Nanobody variants against an archaeal DUF4258 domain-containing protein

This site on the DUF4258 domain-containing protein posed a mixed chemical problem. Strands bearing aromatic and aliphatic side chains lay between an arginine-rich helix and loops carrying both charges, so a binder had to cover nonpolar surface while accommodating the charged groups around it. Every structure and binding effect described here was predicted by computation, not measured.

Target sequence: MLIDKIKEQILLNNYIITFHAHRRMDERGISTEDLVNLILDGSIIEDYPDSRPCPSALIAGRAGWRYCHAVVALCENHLRIITVYWPEDGEWKDNMTRRMN

Starting nanobody: EVQLVESGGGVVQPGRSLRLSCAASGFTISDYAMHWVRQAPGKGLEWIGNILSEGFAFYNPSLKSLVTISRDDSTNTLYLQMNSLRAEDTAIYYCARDDSDGFGLLKGYDSWGKGTLVTVSS

Predicted starting complex, target first:
Amino acid sequence: MLIDKIKEQILLNNYIITFHAHRRMDERGISTEDLVNLILDGSIIEDYPDSRPCPSALIAGRAGWRYCHAVVALCENHLRIITVYWPEDGEWKDNMTRRMN
Amino acid sequence: EVQLVESGGGVVQPGRSLRLSCAASGFTISDYAMHWVRQAPGKGLEWIGNILSEGFAFYNPSLKSLVTISRDDSTNTLYLQMNSLRAEDTAIYYCARDDSDGFGLLKGYDSWGKGTLVTVSS
């Protein structure tokens, strides 16, 4: 999956935030502007080409001063925001590399 | 009481397919992220994949195309379909309930099954 395709969908405002992602953003104080910025600043740190129903990727980028993760699915005609969360040090090295235990 | 019971394991020949089941009780399976995890003899836990409450399924890139995760909400059952099995797929397979976003992989699991053993042997 290409990060430039994902960023293009964001710039075109061609994305849907899932109900789950909306709830998590509300709980965590992440605005739509924060989400847009983290994706436009971000890079793919994990790729899920076999995800169902659409291929997906994990993006790490900054929402303000803090690193944030978004899982996005690139569907045929739009981008779906699946979830948005703050990475935890116990699970991620430098917010970018999944720790293996 | 929350319970997860894996079944469908056994001895299979290489190249065959196997479907594992995880029967859940005490909670509604579609309210959580549900995971499949395995542990080969003498090795650590390996995350296989998950299915989120909204139905998206995600997979360990190292296991690509060999597995499919699904669930049947009417029977409250999680499934793992494994194809083209190899000797290195020999492991105890566990299902687990996750009370988080589902992307901590081996963290945040508050309930585990006891596992079902799959042995791939010629």

Residues were numbered sequentially along each chain, not by an antibody scheme. The starting design was the first incumbent, meaning the best design so far.

Trial 1. The mutations were F to W at position 58 in CDR2 and, in CDR3, F to I at 103, K to G at 107 and G to R at 108. Computed binding went up sharply. W58 kept packing against target Y48, S51 and V71, reached target I82 and hydrogen-bonded to target S56. I103 covered less surface than phenylalanine, while R108 took over K107's contact with target E91 and formed a salt bridge with target E88. No mutation could be credited alone, and all four were carried forward.

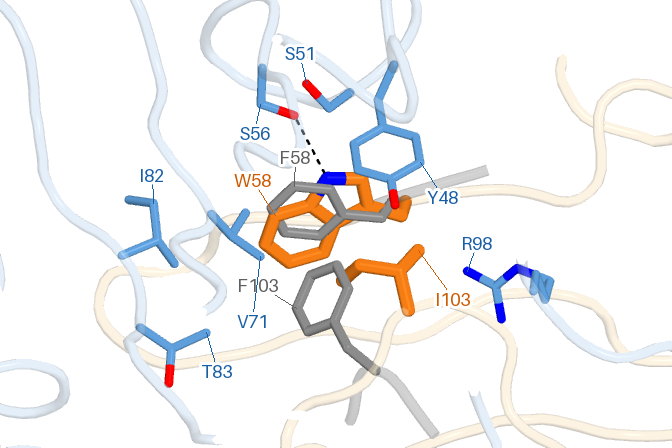
F to W at 58 and F to I at 103 near target Y48, S56 and V71, with old side chains gray, new ones orange and target residues blue. Throughout, dashed lines are the polar contacts of just the one model drawn; the text follows the consensus of the predictions, so the two can differ.

Trial 2. S to E at position 53 in CDR2 gave a large predicted loss and was dropped. Glutamate added a hydrogen bond to target H20 and a salt bridge to target R23, but binder D31 lost its hold on that arginine. The longer side chain may have displaced more useful interactions than it supplied.

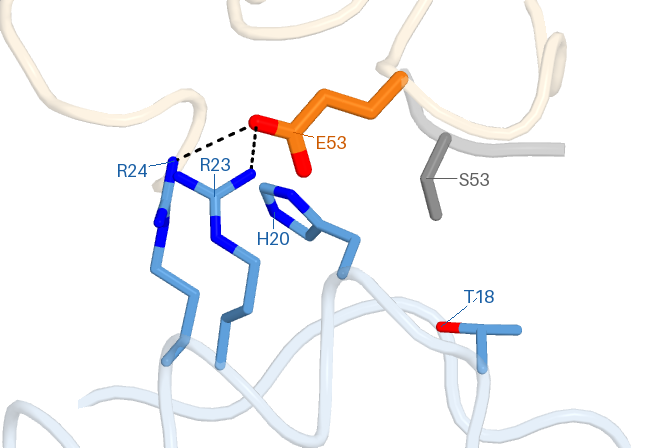
S to E at 53 beside target H20 and R23.

Trial 3. D to K at position 99 in CDR3 was predicted to be advantageous and joined the incumbent. Lysine gave up a salt bridge and a backbone hydrogen bond to target R24, keeping the backbone bond to target R28. Those contacts did not explain the gain, which perhaps came from new hydrogen bonds between binder D31 and target R24, and between binder E54 and the backbone of target F19.

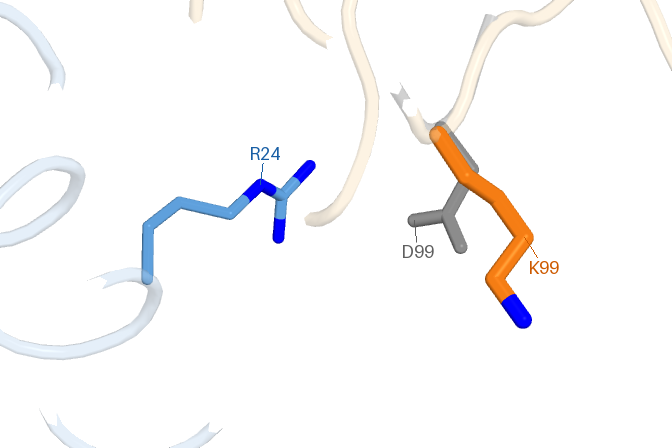
D to K at 99 beside target R24.

Trial 4. With W to L at position 58, predicted affinity was much lower. Of tryptophan's partners, leucine retained only target V71. It was probably too small to span the patch, and its side chain could not hydrogen-bond to target S56. W58 stayed.

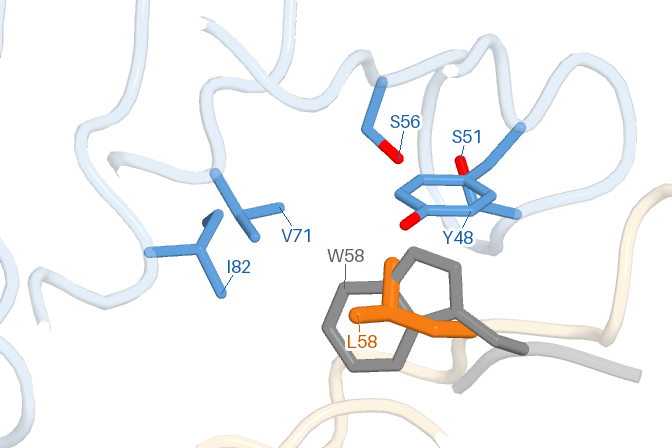
W to L at 58 among target Y48, S56, V71 and I82.

Trial 5. W to R at position 58, S to W at 100, D to T at 101 and L to D at 105 were together predicted to be severely damaging and were discarded. No reliable complex emerged. Losing W58's packing and D101's salt bridges to target R24 and R28 offered plausible but inseparable causes.

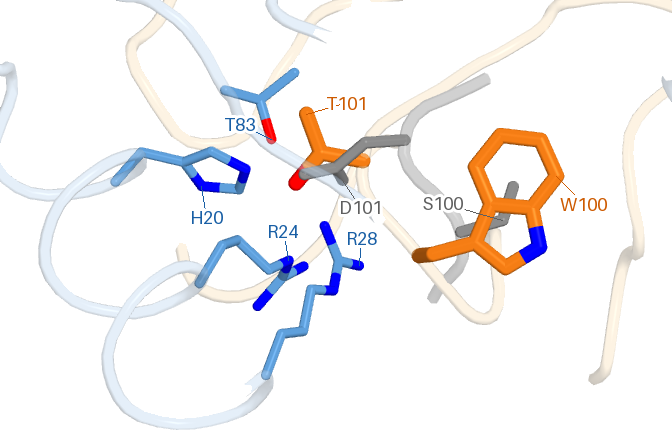
D to T at 101 and S to W at 100, overlaid on the earlier pose near target R24 and R28.

Trial 6. F to A at position 56, D to E at 101, G to A at 104 and Y to F at 109 sent computed binding far down. The variant could not be placed with confidence and was set aside. In CDR2, F56 had covered a broad patch including target P53, A73 and I82, which alanine could hardly fill, though the other mutations may have contributed.

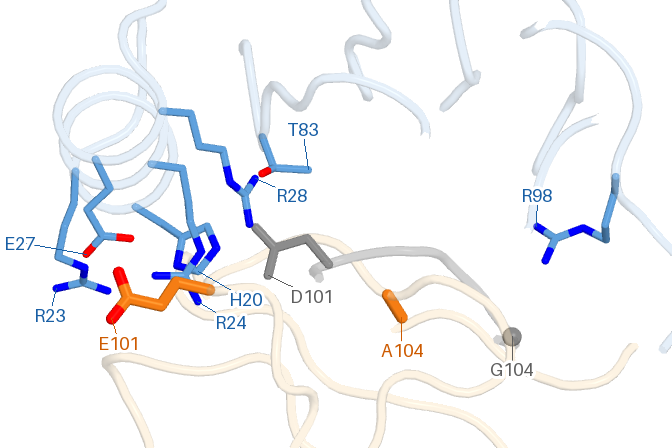
D to E at 101 and G to A at 104, overlaid on the earlier pose near target R24, R28 and R98.

Trial 7. G to S at position 55 in CDR2 was predicted to be tolerated, without benefit. Glycine had only grazed target R52 and P53, and serine merely brushed the arginine. The incumbent stood.

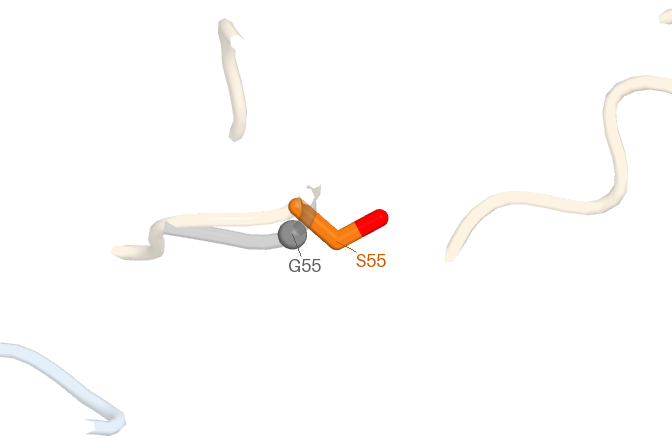
G to S at 55, with no target residue close enough to draw.

Trial 8. G to L at position 55 left predicted affinity about the same and was not adopted. Leucine also stayed at the fringe of target R52 and P53, apparently finding nowhere to bury its nonpolar bulk.

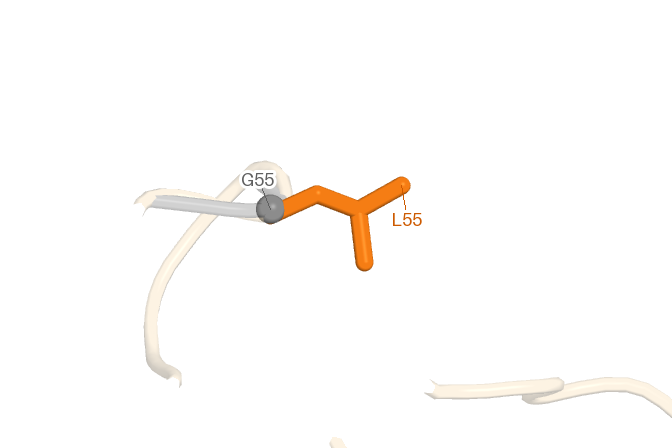
G to L at 55, with no target residue within drawing range.

Trial 9. I to A at position 103 produced a large predicted loss, so isoleucine remained. Alanine still touched target Y48 and added target V71, but its backbone hydrogen bond moved from target R98 to target Y48. Binder K99, L105 and R108 also lost contacts, suggesting that isoleucine helped position the whole CDR3 loop.

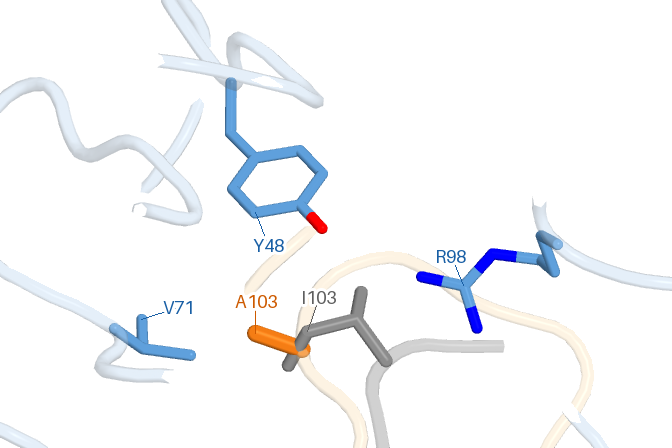
I to A at 103 near target Y48, V71 and R98.

Trial 10. G to Y at position 55 made little difference to computed binding, and glycine was kept. Even an aromatic ring only skimmed target R52 and P53, consistent with a position facing away from the interface.

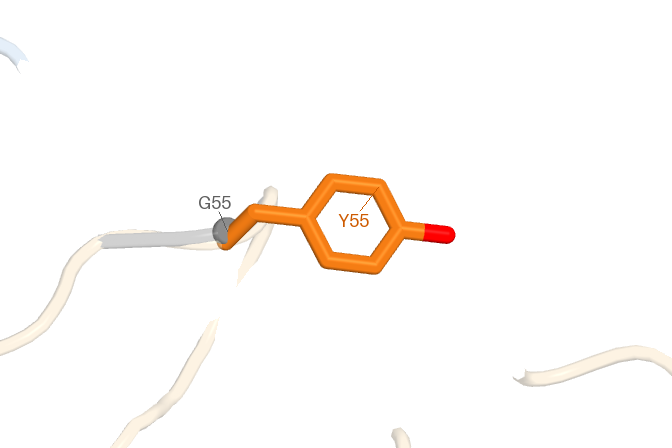
G to Y at 55, with no target residue near enough to show.

Trial 11. D to R at position 101 was predicted to be highly damaging and was rejected. No dependable binding geometry was found. Aspartate had paired with target R24 and R28 and hydrogen-bonded to target H20 and T83, so a long cation there probably brought both repulsion and crowding.

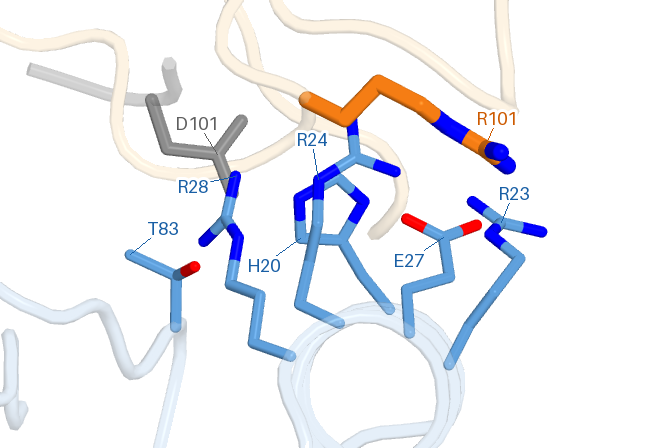
D to R at 101, overlaid on the earlier pose near target H20, R24, R28 and T83.

Trial 12. After D to E at position 101, the nanobody was predicted to bind much more weakly. Glutamate preserved the salt bridges but lost contact with target H20, and binder K99 lost its bond to target R28. Charge alone seemed insufficient when the side chain was one methylene longer. D101 stayed.

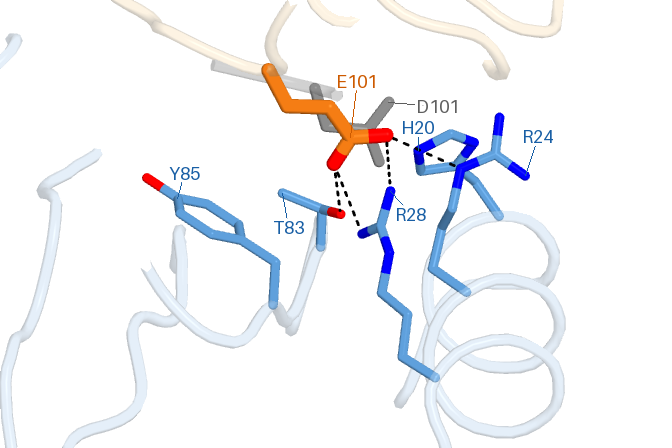
D to E at 101 among target H20, R24, R28 and T83.

Trial 13. S to K at position 100 in CDR3 was predicted to be neutral and was not retained. Serine had scarcely met the target, whereas lysine formed salt bridges with target E88 and E91. Binder R108 lost those same partners, so one cation apparently just replaced another.

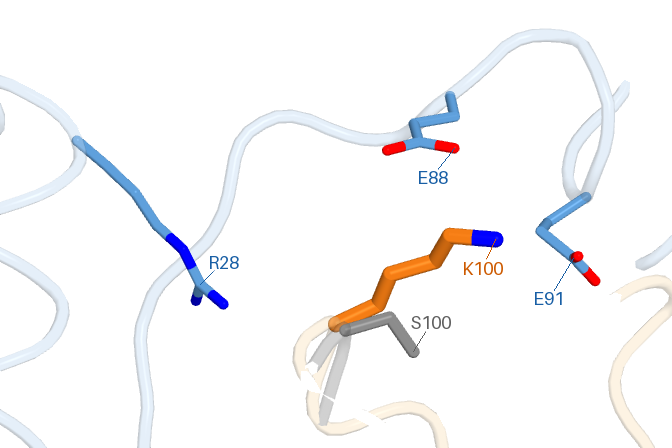
S to K at 100 near target R28, E88 and E91.

Trial 14. S to D at position 100 lowered predicted affinity. In place of a lightly engaged hydroxyl, a carboxylate sat close to target E88, making repulsion the likely cause. Serine was kept.

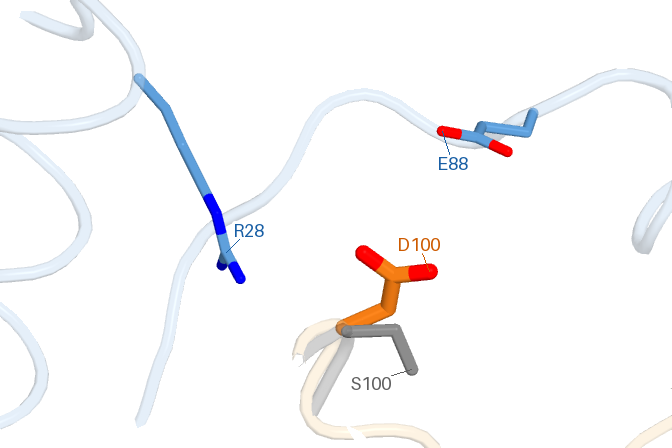
S to D at 100 near target R28 and E88.

Trial 15. S to G at position 53 brought a predicted gain and was carried forward. Both residues made only glancing contact with target H20, and binder E54 lost contacts with target T18 and F19. The contacts left the gain unexplained, although glycine may have eased the CDR2 backbone.

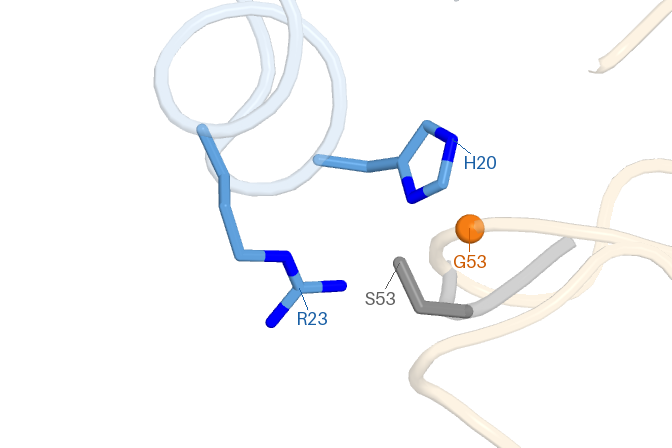
S to G at 53 beside target H20 and R23.

Trial 16. A to I at position 57, W to F at 58, D to E at 101 and R to E at 108 made predicted affinity far lower, and none was kept. I57 preserved the backbone pairing with target R52, but F58 lacked the hydrogen bond to target S56, and E101 lacked those to target H20 and T83. Position 108 traded a salt bridge with target E91 for a like charge near target E88. Several of these changes could have contributed.

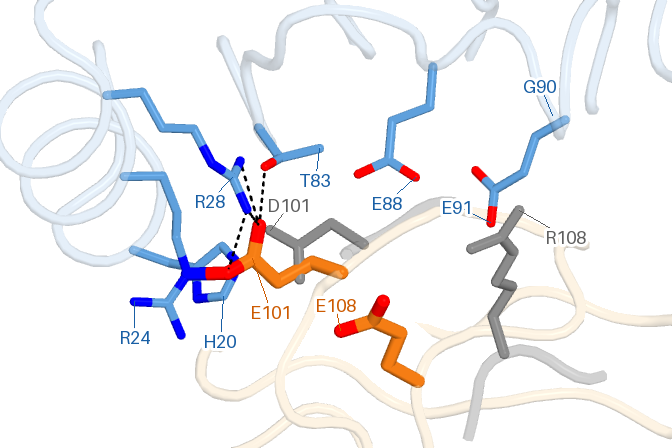
D to E at 101 and R to E at 108 near target R24, R28, E88 and E91.

Trial 17. S to H at position 30 in CDR1, F to E at 56, Y to W at 59 and I to M at 103 caused a steep predicted loss, leaving the incumbent in place. The modelled complex was too uncertain to interpret. Putting a carboxylate into F56's largely nonpolar seat was a reasonable suspect, but was not tested alone.

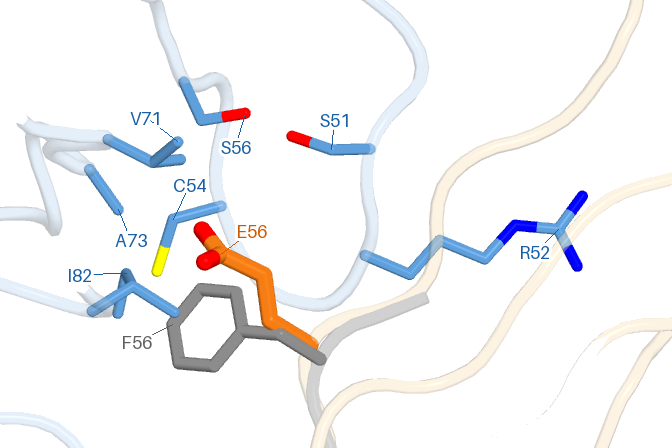
F to E at 56, overlaid on the earlier pose near target R52, C54, A73 and I82.

Trial 18. D to E at position 101, now alongside binder G53, again drove computed binding far down and was dropped. This time glutamate kept all of aspartate's salt bridges and hydrogen bonds, so the contacts did not account for the loss. Fitting the longer chain may have imposed strain.

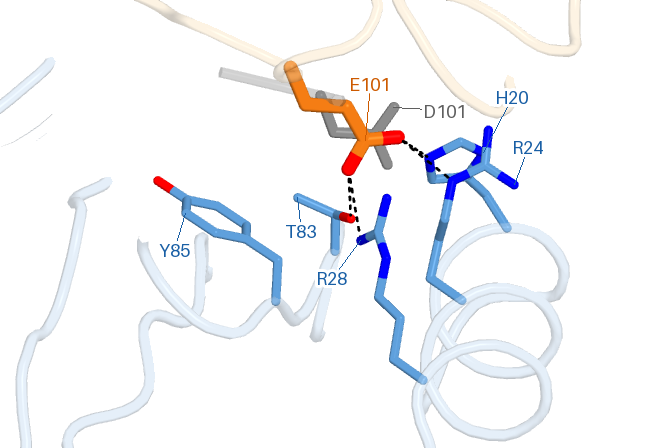
D to E at 101 near target H20, R24, R28 and T83.

The best design came from trial 15 and was predicted to bind far more tightly than the start. It carried G53, W58, K99, I103, G107 and R108.

Final sequence: EVQLVESGGGVVQPGRSLRLSCAASGFTISDYAMHWVRQAPGKGLEWIGNILGEGFAWYNPSLKSLVTISRDDSTNTLYLQMNSLRAEDTAIYYCARDKSDGIGLLGRYDSWGKGTLVTVSS

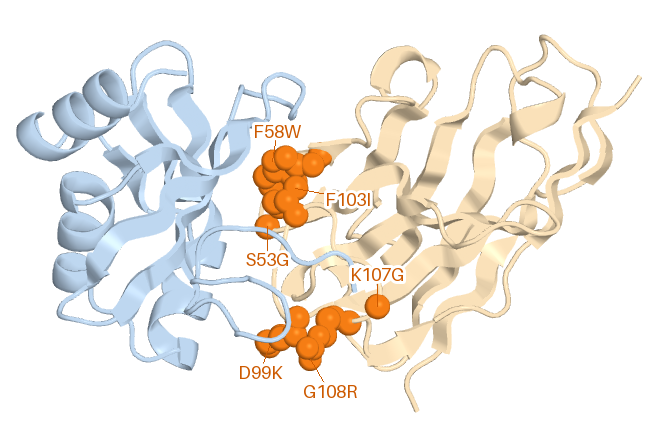
The final complex, with the target pale blue, the binder pale orange and side chains that differ from the start as orange spheres.

The predictions favored a binder with aspartate specifically at 101, facing target R24 and R28, and tryptophan at 58, combining broad packing with a hydrogen bond. Isoleucine was strongly preferred to alanine at 103, against target Y48. The contacts also supported an aromatic ring at 56 and a cation at 108 near target E88 and E91, although neither position was mutated alone. Glycine was favored at 53 and lysine over aspartate at 99, while 55 accepted every residue tried. The predictions argued against shrinking 58 or 103 to small aliphatic residues, lengthening or reversing the charge of 101, and placing acids at 53 or 100, despite the target's nearby arginines.